# Antibody Fv variants against a polymer-forming cytoskeletal protein

The target was a polymer-forming cytoskeletal protein from Sphingomonadaceae.

Target sequence: MKLAGTYDCSLQTPLGVKTGSLVVNPSADGESFTGTLSNEMMGTVEIAHGTIDGDMLICSLDVTQPMRMTVTCEVIVDGDMLSGFVKAGMFGEMPLTGRRVS

Starting Fv, with VH and VL each numbered sequentially: VH: QVQLVQSGAEVKKPGASVKVSCKASGYIITDHSINWMRQAPGQGLEWMGWIYPVPPETKYADKFQGRVTFTLDTSISTAYMELSRLRSDDTAVYYCARFDFVGDDPGDYWGQGTLVTVSS VL: DVVMTQSPLSLPVTLGQPASISCRSSQSFKGEELLLFLHWYLQKPGQSPQLLIYKLSERFSGVPDRFSGSGSGTDFTLKISRVEAEDVGVYYCMQDIMRRPTFGQGTKLEIK

Modelled complex:
């Protein structure tokens, strides 16, 4: 599947660049996805439901580390490259980039 | 205490360019996009694009691609919108804004607007 | 681009009566995640636009509880349970999916 895979990601935050891993598992009809978002600080957070619209991946997830908040993520995948933004509370808009590794 | 303050009204002739400034205060400007909108007299709001400061990135609405340029001087916390090859239908109030729709305490911050009149 | 189409474009209302403004998008807001990108603004005469409802249904700070937003798919509604004189102005729906905002044409609310 075109968007499926594991992506090594970098997020530019006010506290510096944070790295992590995004797993994308598209649904059979290609209109939604499940997955996980992992990094050293927060561990693994499940993406119970995300939306696929063409090359766009859109999700909202609740994280508890380092603090409880809801984040929204909007990215576009172009080949093996992923780019977009994460929005989270007082942190504002944070650029996200990634590369498919599997 | 986020505030966006725009430059004053301008009168231009067709074919000229205009540059509108938007000075931001009360927040870390490098963490947020600045959006530009315009509103012709008696008409609705029209998004023109945004600039994100670091890393520098711009997005322009298709209608304005090739005529508009956004720049940012982070040393004085000021965004600029330059529209070239002005036509009479570019007469509008131009707004800068920062949209914050995230979290439990979102912000919505608009400049006061800058009237640009294009007339021969 | 996602086109937002409002109706009605002019809305005369008697003080104290309810009002309803519709907004329809050219593309479906699939899934709950996309609904977070639908917002409503009010522009009072002579003022900059001000946020009224964000993320479909959340009232912005200071917005009275007589305002509510709802919808799904392509159809969204702003309701005012009891119109007051201060509610006069032009109402816009706006979406900002993938940081590419588009506005509806506006609905001018007037007291008749």
């Amino acid at each position: 599947m075109k968007l499926a895979g594991t992506y090594d990601c970098s997020l530019q935050t006010p506290l510096g660049v944070k790295t992590g891993s995004l797993v994308v598992n598209p649904s059979a009809d290609g209109e939604s996805f499940t997955g996980t978002l992992s990094n050293e600080m927060m561990g693994t957070v499940e993406i119970a439901h995300g939306t696929i619209d063409g090359d766009m991946l859109i999700c909202s997830l609740d994280v508890t580390q380092p603090m409880r908040m809801t984040v929204t993520c909007e990215v576009i995948v172009d080949g093996d490259m992923l780019s977009g933004f994460v929005k989270a509370g007082m942190f504002g808009e944070m650029p996200l980039t990634g590369r498919r590794v599997s | 205490q986020v505030q966006l303050v725009q430059s004053g009204a301008e009168v231009k002739k067709p074919g000229a360019s205009v540059k509108v400034s938007c000075k931001a205060s009360g927040y870390i400007i490098t963490d947020h996009s600045i959006n530009w909108m315009r509103q012709a007299p008696g008409q609705g709001l029209e998004w023109m694009g945004w600039i994100y400061p670091v890393p520098p990135e711009t997005k322009y609405a298709d209608k304005f691609q090739g005529r508009v340029t956004f720049t940012l001087d982070t040393s004085i916390s000021t965004a600029y919108m330059e529209l070239s090859r002005l036509r009479s239908d570019d007469t509008a109030v131009y707004y800068c804004a920062r949209f914050d729709f995230v979290g439990d305490d979102p912000g919505d911050y608009w400049g006061q607007g800058t009237l640009v009149t294009v007339s021969s | 681009d996602v086109v937002m189409t409002q109706s009605p474009l002019s809305l005369p209302v008697t003080l104290g009566q309810p009002a309803s403004i519709s907004c329809r998008s050219s593309q479906s807001f699939k899934g709950e995640e996309l609904l977070l990108f639908l917002h409503w603004y009010l522009q009072k005469p002579g003022q900059s636009p001000q946020l009224l409802i964000y993320k479909l249904s959340e009232r912005f700070s200071g917005v009275p509880d007589r305002f509510s937003g709802s919808g799904s798919g392509t159809d969204f509604t702003l309701k005012i349970s009891r119109v007051e004189a201060e509610d006069v102005g032009v109402y816009y729906c706006m979406q900002d999916i993938m940081r590419r905002p588009t506005f509806g044409q506006g609905t001018k609310l007037e007291i008749k």

All structures and binding outcomes described here were computed predictions, and none was checked by experiment.

## Trial 1: VH H32F / VL E33L

VH H32F/VL E33L gave a large predicted gain and became the parent sequence. The starting Fv could not be placed reliably on the target, whereas this variant had a defined binding mode. In CDR-H1, VH F32 lay against target G92, and in CDR-L1, VL L33 covered target I58, C59 and S60. Both nonpolar side chains plausibly suited these strand surfaces better than their polar predecessors, although their contributions were not separated.

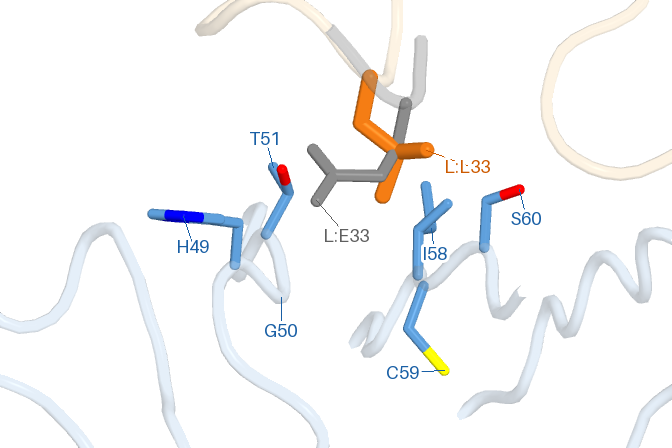
VL E33L beside target H49, G50, T51, I58, C59 and S60, with the old side chain gray, the new one orange and target residues blue. The close-ups each come from a single predicted structure, whose polar contacts are dashed; some don't hold up in repeat predictions, and the text doesn't count them.

## Trial 2: VH V54N/E57M

The CDR-H2 swaps VH V54N/E57M were predicted to be beneficial and were carried forward. VH E57 had only grazed target F85, while methionine packed against both F85 and P95, a hydrophobic patch probably ill suited to a carboxylate. VH position 54 made no stable contact in either form.

Elsewhere, VH V102 reached target T72, VL L34 reached target D53 and VL I97 reached target M56. VL L33 lost target S60, VL F37 lost target T72, and the salt bridge from VL D96 to target K87 disappeared.

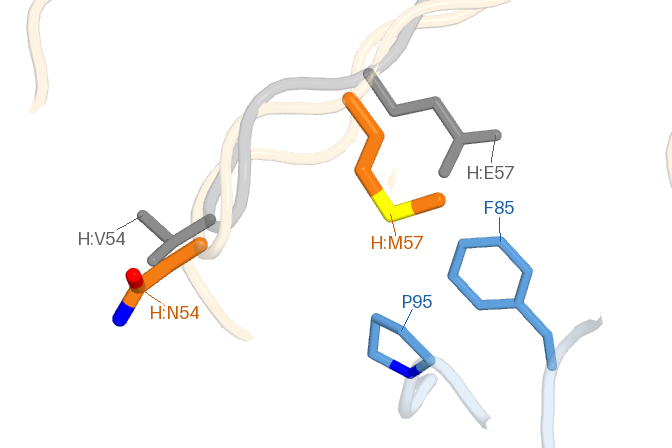
VH V54N/E57M with target F85 and P95.

## Trial 3: VH Y52S / VL R99V

VH Y52S/VL R99V was predicted to be highly deleterious, leaving no dependable binding mode. In the parent sequence, VH Y52 of CDR-H2 contacted target F85, E93 and P95 and hydrogen-bonded to the E93 backbone. VL R99 of CDR-L3 rested on target F85 and formed a salt bridge with target E93. The smaller replacements probably stripped packing and polar support from the same patch.

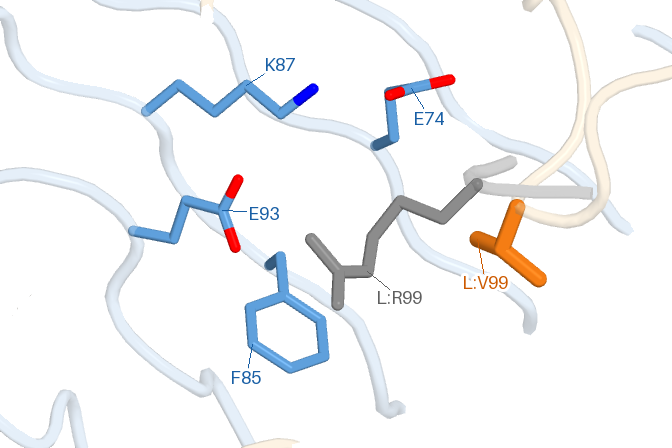
VL R99V, overlaid on the parent pose, with target E74, F85, K87 and E93.

## Trial 4: VH F32H / VL F37R

A large predicted loss followed VH F32H/VL F37R, and the Fv's placement became uncertain. VH F32 had covered target G92 and E93, while VL F37 in CDR-L1 had packed against target I58 and E74. Arginine could in principle pair with that glutamate, but making both aromatic sites more polar apparently cost more than any such pairing offered.

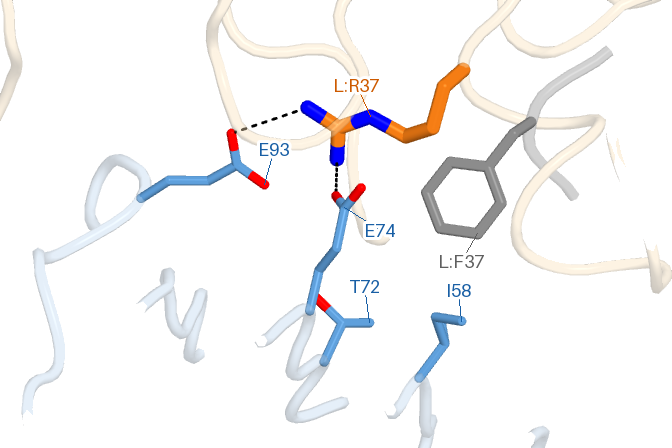
VL F37R with target I58, T72, E74 and E93.

## Trial 5: VH Y52W / VL M98N

VH Y52W/VL M98N was predicted to be severely damaging, and the Fv adopted a different pose. VL M98 in CDR-L3 had contacted target M56, E74 and V75, with a backbone hydrogen bond to E74. The asparagine instead lay against target M90 and bonded to it backbone to backbone. VH W52 kept target F85 and P95 and reached Q12, but lost the tyrosine's packing and hydrogen bond at target E93. Either swap could have driven the move.

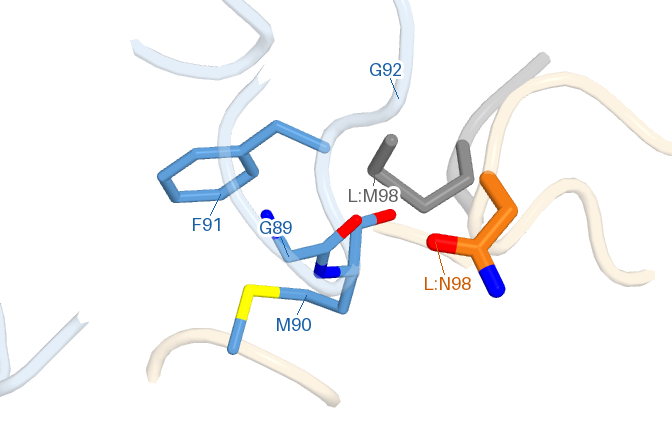
VL M98N with target G89, M90, F91 and G92, the parent overlaid on the variant's pose.

## Trial 6: VH F32D / VL R100G

Combining VH F32D with VL R100G produced a large predicted loss and no credible complex. Aspartate replaced the ring that had covered target G92 and E93, and may have been repelled by that glutamate. VL R100 had no persistent target contact, but glycine there could have loosened CDR-L3.

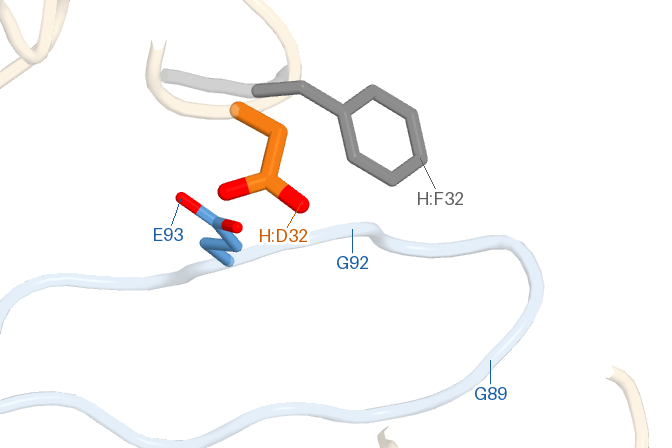
VH F32D, overlaid on the parent pose, with target G89, G92 and E93.

## Trial 7: VH S33K/Y52W

VH S33K/Y52W was predicted to be strongly deleterious. VH S33 in CDR-H1 had hydrogen-bonded to target E93 through both backbone and side chain, and lysine replaced these bonds with a salt bridge. VH W52 added packing against target M94 but lacked the tyrosine's bond to the E93 backbone.

VH D31 and F32 also lost their hold on target E93, and VH M57 left target F85. New contacts, from VH P55 to target P95 and from VL R99 to target E74 and E93, did not compensate. The close hydrogen bonding around target E93 thus appeared to matter more than added charge pairing.

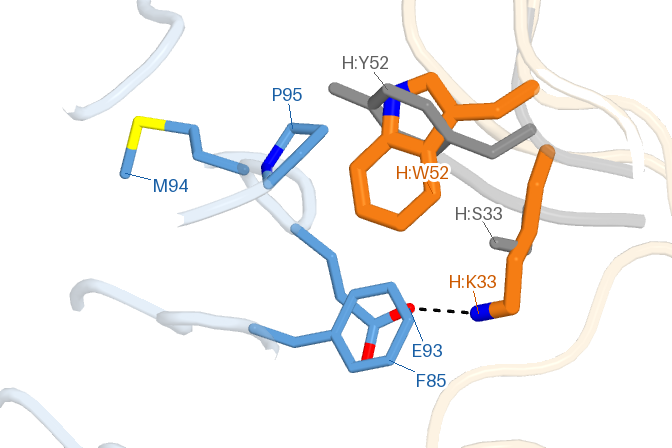
VH S33K/Y52W with target F85, E93, M94 and P95.

## Trial 8: VH V102A / VL F37P

With VH V102A/VL F37P, the predicted loss was large and no reliable pose emerged. VH V102 in CDR-H3 had touched target T72 and K87, which alanine would reach less easily. Proline removed the VL ring that had met target I58 and E74, and may also have distorted the local backbone.

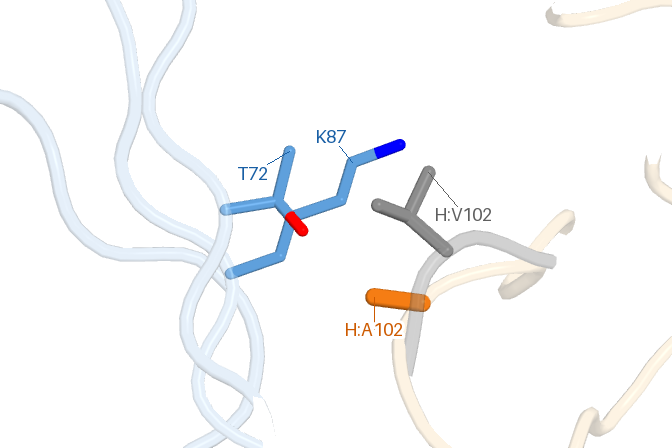
VH V102A, overlaid on the parent pose, with target T72 and K87.

## Trial 9: VH P55S/G103L

VH P55S/G103L was predicted to be damaging, though less so than the preceding swaps. VH P55 in CDR-H2 had packed against target Q12, which serine only brushed. In CDR-H3, VH G103 had marginal contact with target T70, and leucine found no lasting partner. VH F32 also lost target E93 and VH V102 lost target T72, although VL R99 moved away from the like charge of target K87. Replacing proline and glycine may have altered the shapes of the loops.

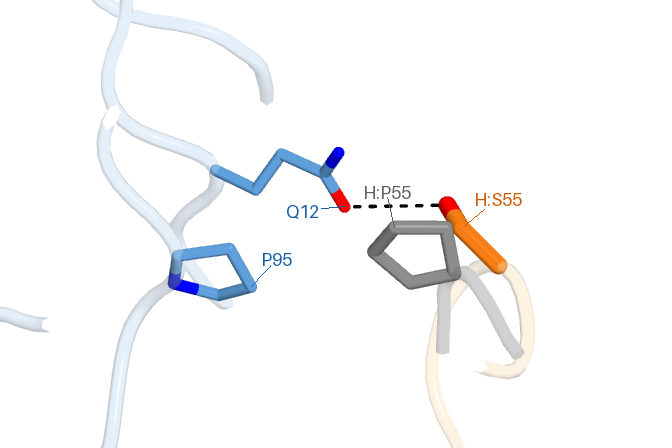
VH P55S with target Q12 and P95.

## Trial 10: VH Y52K/M57V

The swaps VH Y52K/M57V brought a large predicted loss, with no well-defined complex. Both original residues had covered target F85 and P95. Lysine put a charge at this nonpolar patch and removed the hydroxyl available to the target E93 backbone, while valine probably lacked the reach of methionine.

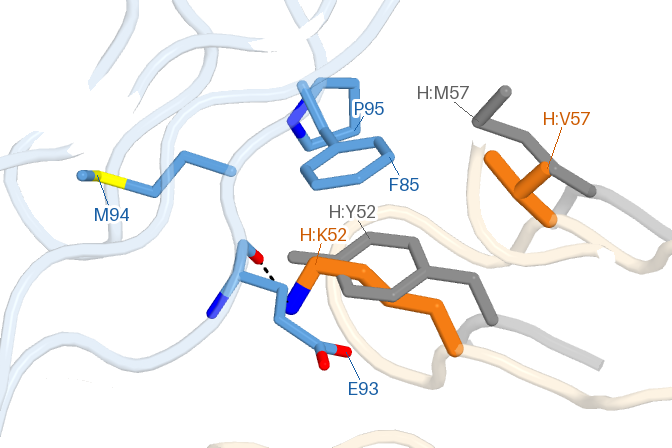
VH Y52K/M57V with target F85, E93, M94 and P95.

## Trial 11: VH D31R/W50I

VH D31R/W50I was predicted to be highly damaging, and the Fv could no longer be positioned with confidence. VH D31 in CDR-H1 had bonded to target E93 backbone to backbone, which arginine could in principle also do. Losing the broad ring of VH W50 in CDR-H2, which had rested on target F85, was therefore a plausible cause, but it was not tested alone.

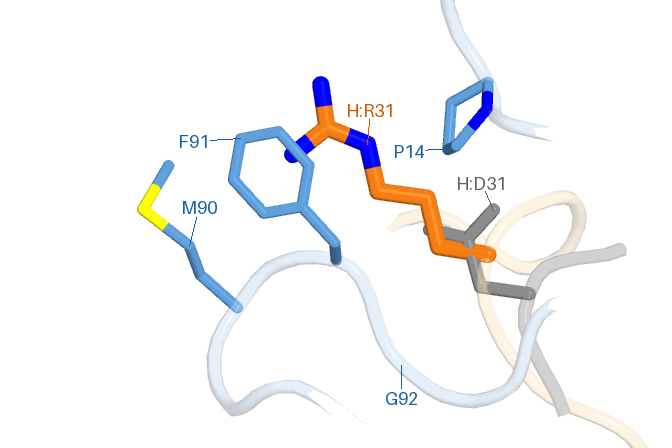
VH D31R with target P14, M90, F91 and G92.

## Trial 12: VL R99K/R100G

VL R99K/R100G led to a large predicted loss and an unresolved binding mode. Lysine kept the positive charge but lacked the flat guanidinium group of VL R99, a residue that had both packed against target F85 and paired with target E93. However, VL R100G was also present in trial 6, so a more flexible CDR-L3 could have contributed to both losses.

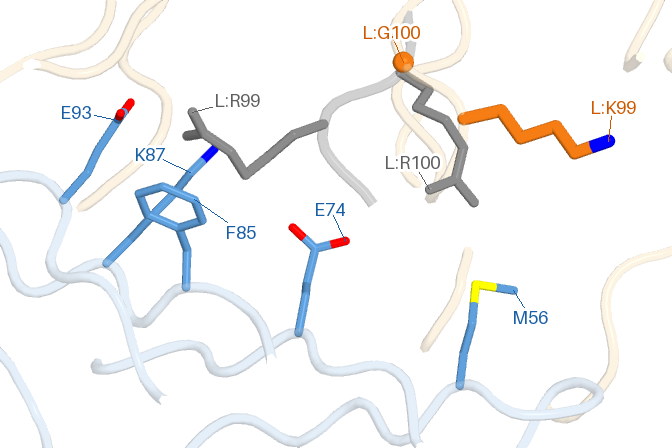
VL R99K/R100G, overlaid on the parent pose, with target M56, E74, F85, K87 and E93.

## Trial 13: VH I29F/D31Y

VH I29F/D31Y, in CDR-H1, was predicted to be advantageous and became the parent sequence. VH Y31 preserved the backbone bond to target E93 and added packing against target P14 and F91, nonpolar residues well matched to an aromatic ring. VH position 29 had no consistent target contact before or after, although an indirect effect remained possible. The gain came despite VL L34 losing target D53 and VL I97 losing target M56.

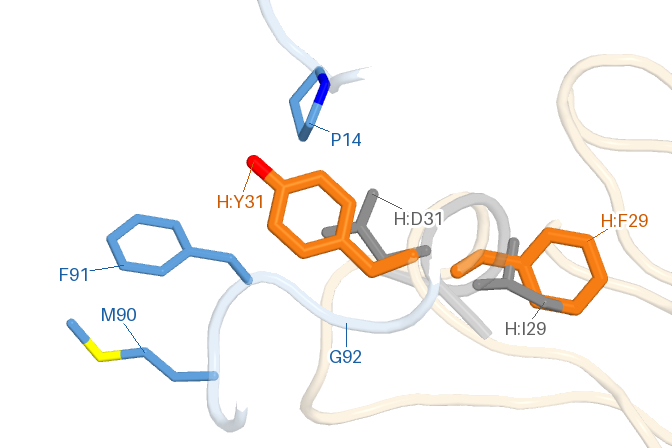
VH I29F/D31Y with target P14, M90, F91 and G92.

## Trial 14: VL L34I/M98V

Against the updated parent sequence, VL L34I/M98V was predicted to be strongly deleterious. VL M98 had spanned target M56, E74, V75 and I76, whereas valine kept only M56 and I76 and lost the backbone hydrogen bond to E74. In CDR-L1, VL I34 gave up the leucine's contact with target T51. Although VL I97 regained target M56, the β-branched replacements seemed to fit poorly, suggesting that hydrophobicity alone was insufficient.

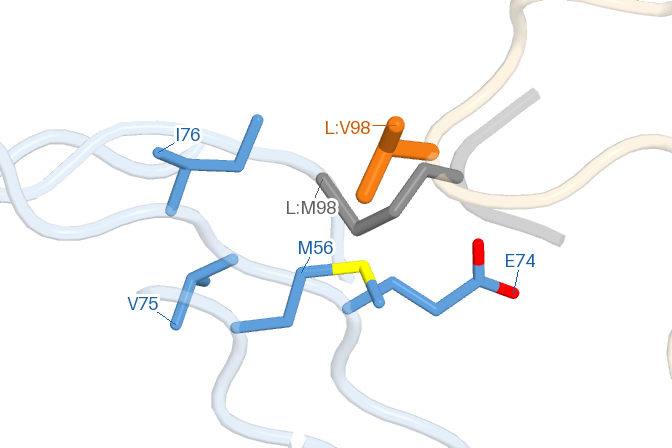
VL M98V with target M56, E74, V75 and I76.

## Trial 15: VH M57W / VL R99Y

VH M57W/VL R99Y resulted in a large predicted loss. VH W57 retained target F85 but no longer met P95. VL Y99 kept target F85 and K87, added packing against E74 and a hydrogen bond to the F85 backbone, and removed the like charge near K87. It also forfeited the salt bridge to target E93. That loss, the missing P95 contact or both probably outweighed the additions.

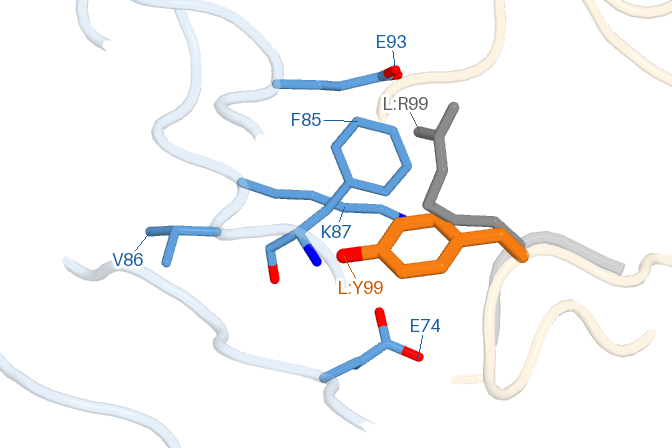
VL R99Y with target E74, F85, V86, K87 and E93.

## VH I29F/D31Y/H32F/V54N/E57M / VL E33L

The best design was that of trial 13, which also carried the swaps from trials 1 and 2. It had a confidently modelled interface and a large predicted gain over the start.

Final sequence: VH: QVQLVQSGAEVKKPGASVKVSCKASGYIFTYFSINWMRQAPGQGLEWMGWIYPNPPMTKYADKFQGRVTFTLDTSISTAYMELSRLRSDDTAVYYCARFDFVGDDPGDYWGQGTLVTVSS VL: DVVMTQSPLSLPVTLGQPASISCRSSQSFKGELLLLFLHWYLQKPGQSPQLLIYKLSERFSGVPDRFSGSGSGTDFTLKISRVEAEDVGVYYCMQDIMRRPTFGQGTKLEIK

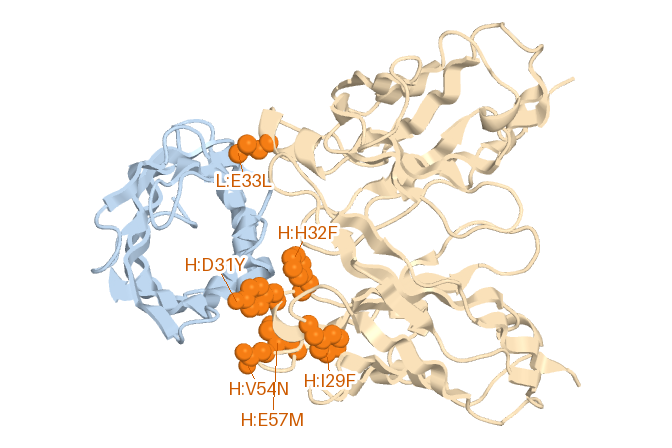
The whole final complex, with the target pale blue, the Fv pale orange and side chains that differ from the start as orange spheres.

The predictions favored nonpolar packing around a hydrogen-bonded core at target E93. That core drew on a small hydroxyl side chain at VH 33, tyrosine at VH 52, arginine at VL 99 and the backbone of VH 31. Aromatic rings at VH 31 and 32 covered target P14, F91 and G92, while VH W50, Y52 and M57 shared the target F85/P95 patch. On the strands bearing target I58 and E74, the favored residues were leucine at VL 33, phenylalanine at VL 37 and an unbranched methionine at VL 98. VH P55, VH V102 and VL L34 supplied further packing.

The predictions disfavored charged or smaller replacements at the aromatic contacts, tryptophan at VH 52, β-branching at VL 34 and 98, glycine at VL 100, and trading the bonds to target E93 for other contacts. Because every trial paired two swaps, these preferences remained inferences about the individual positions.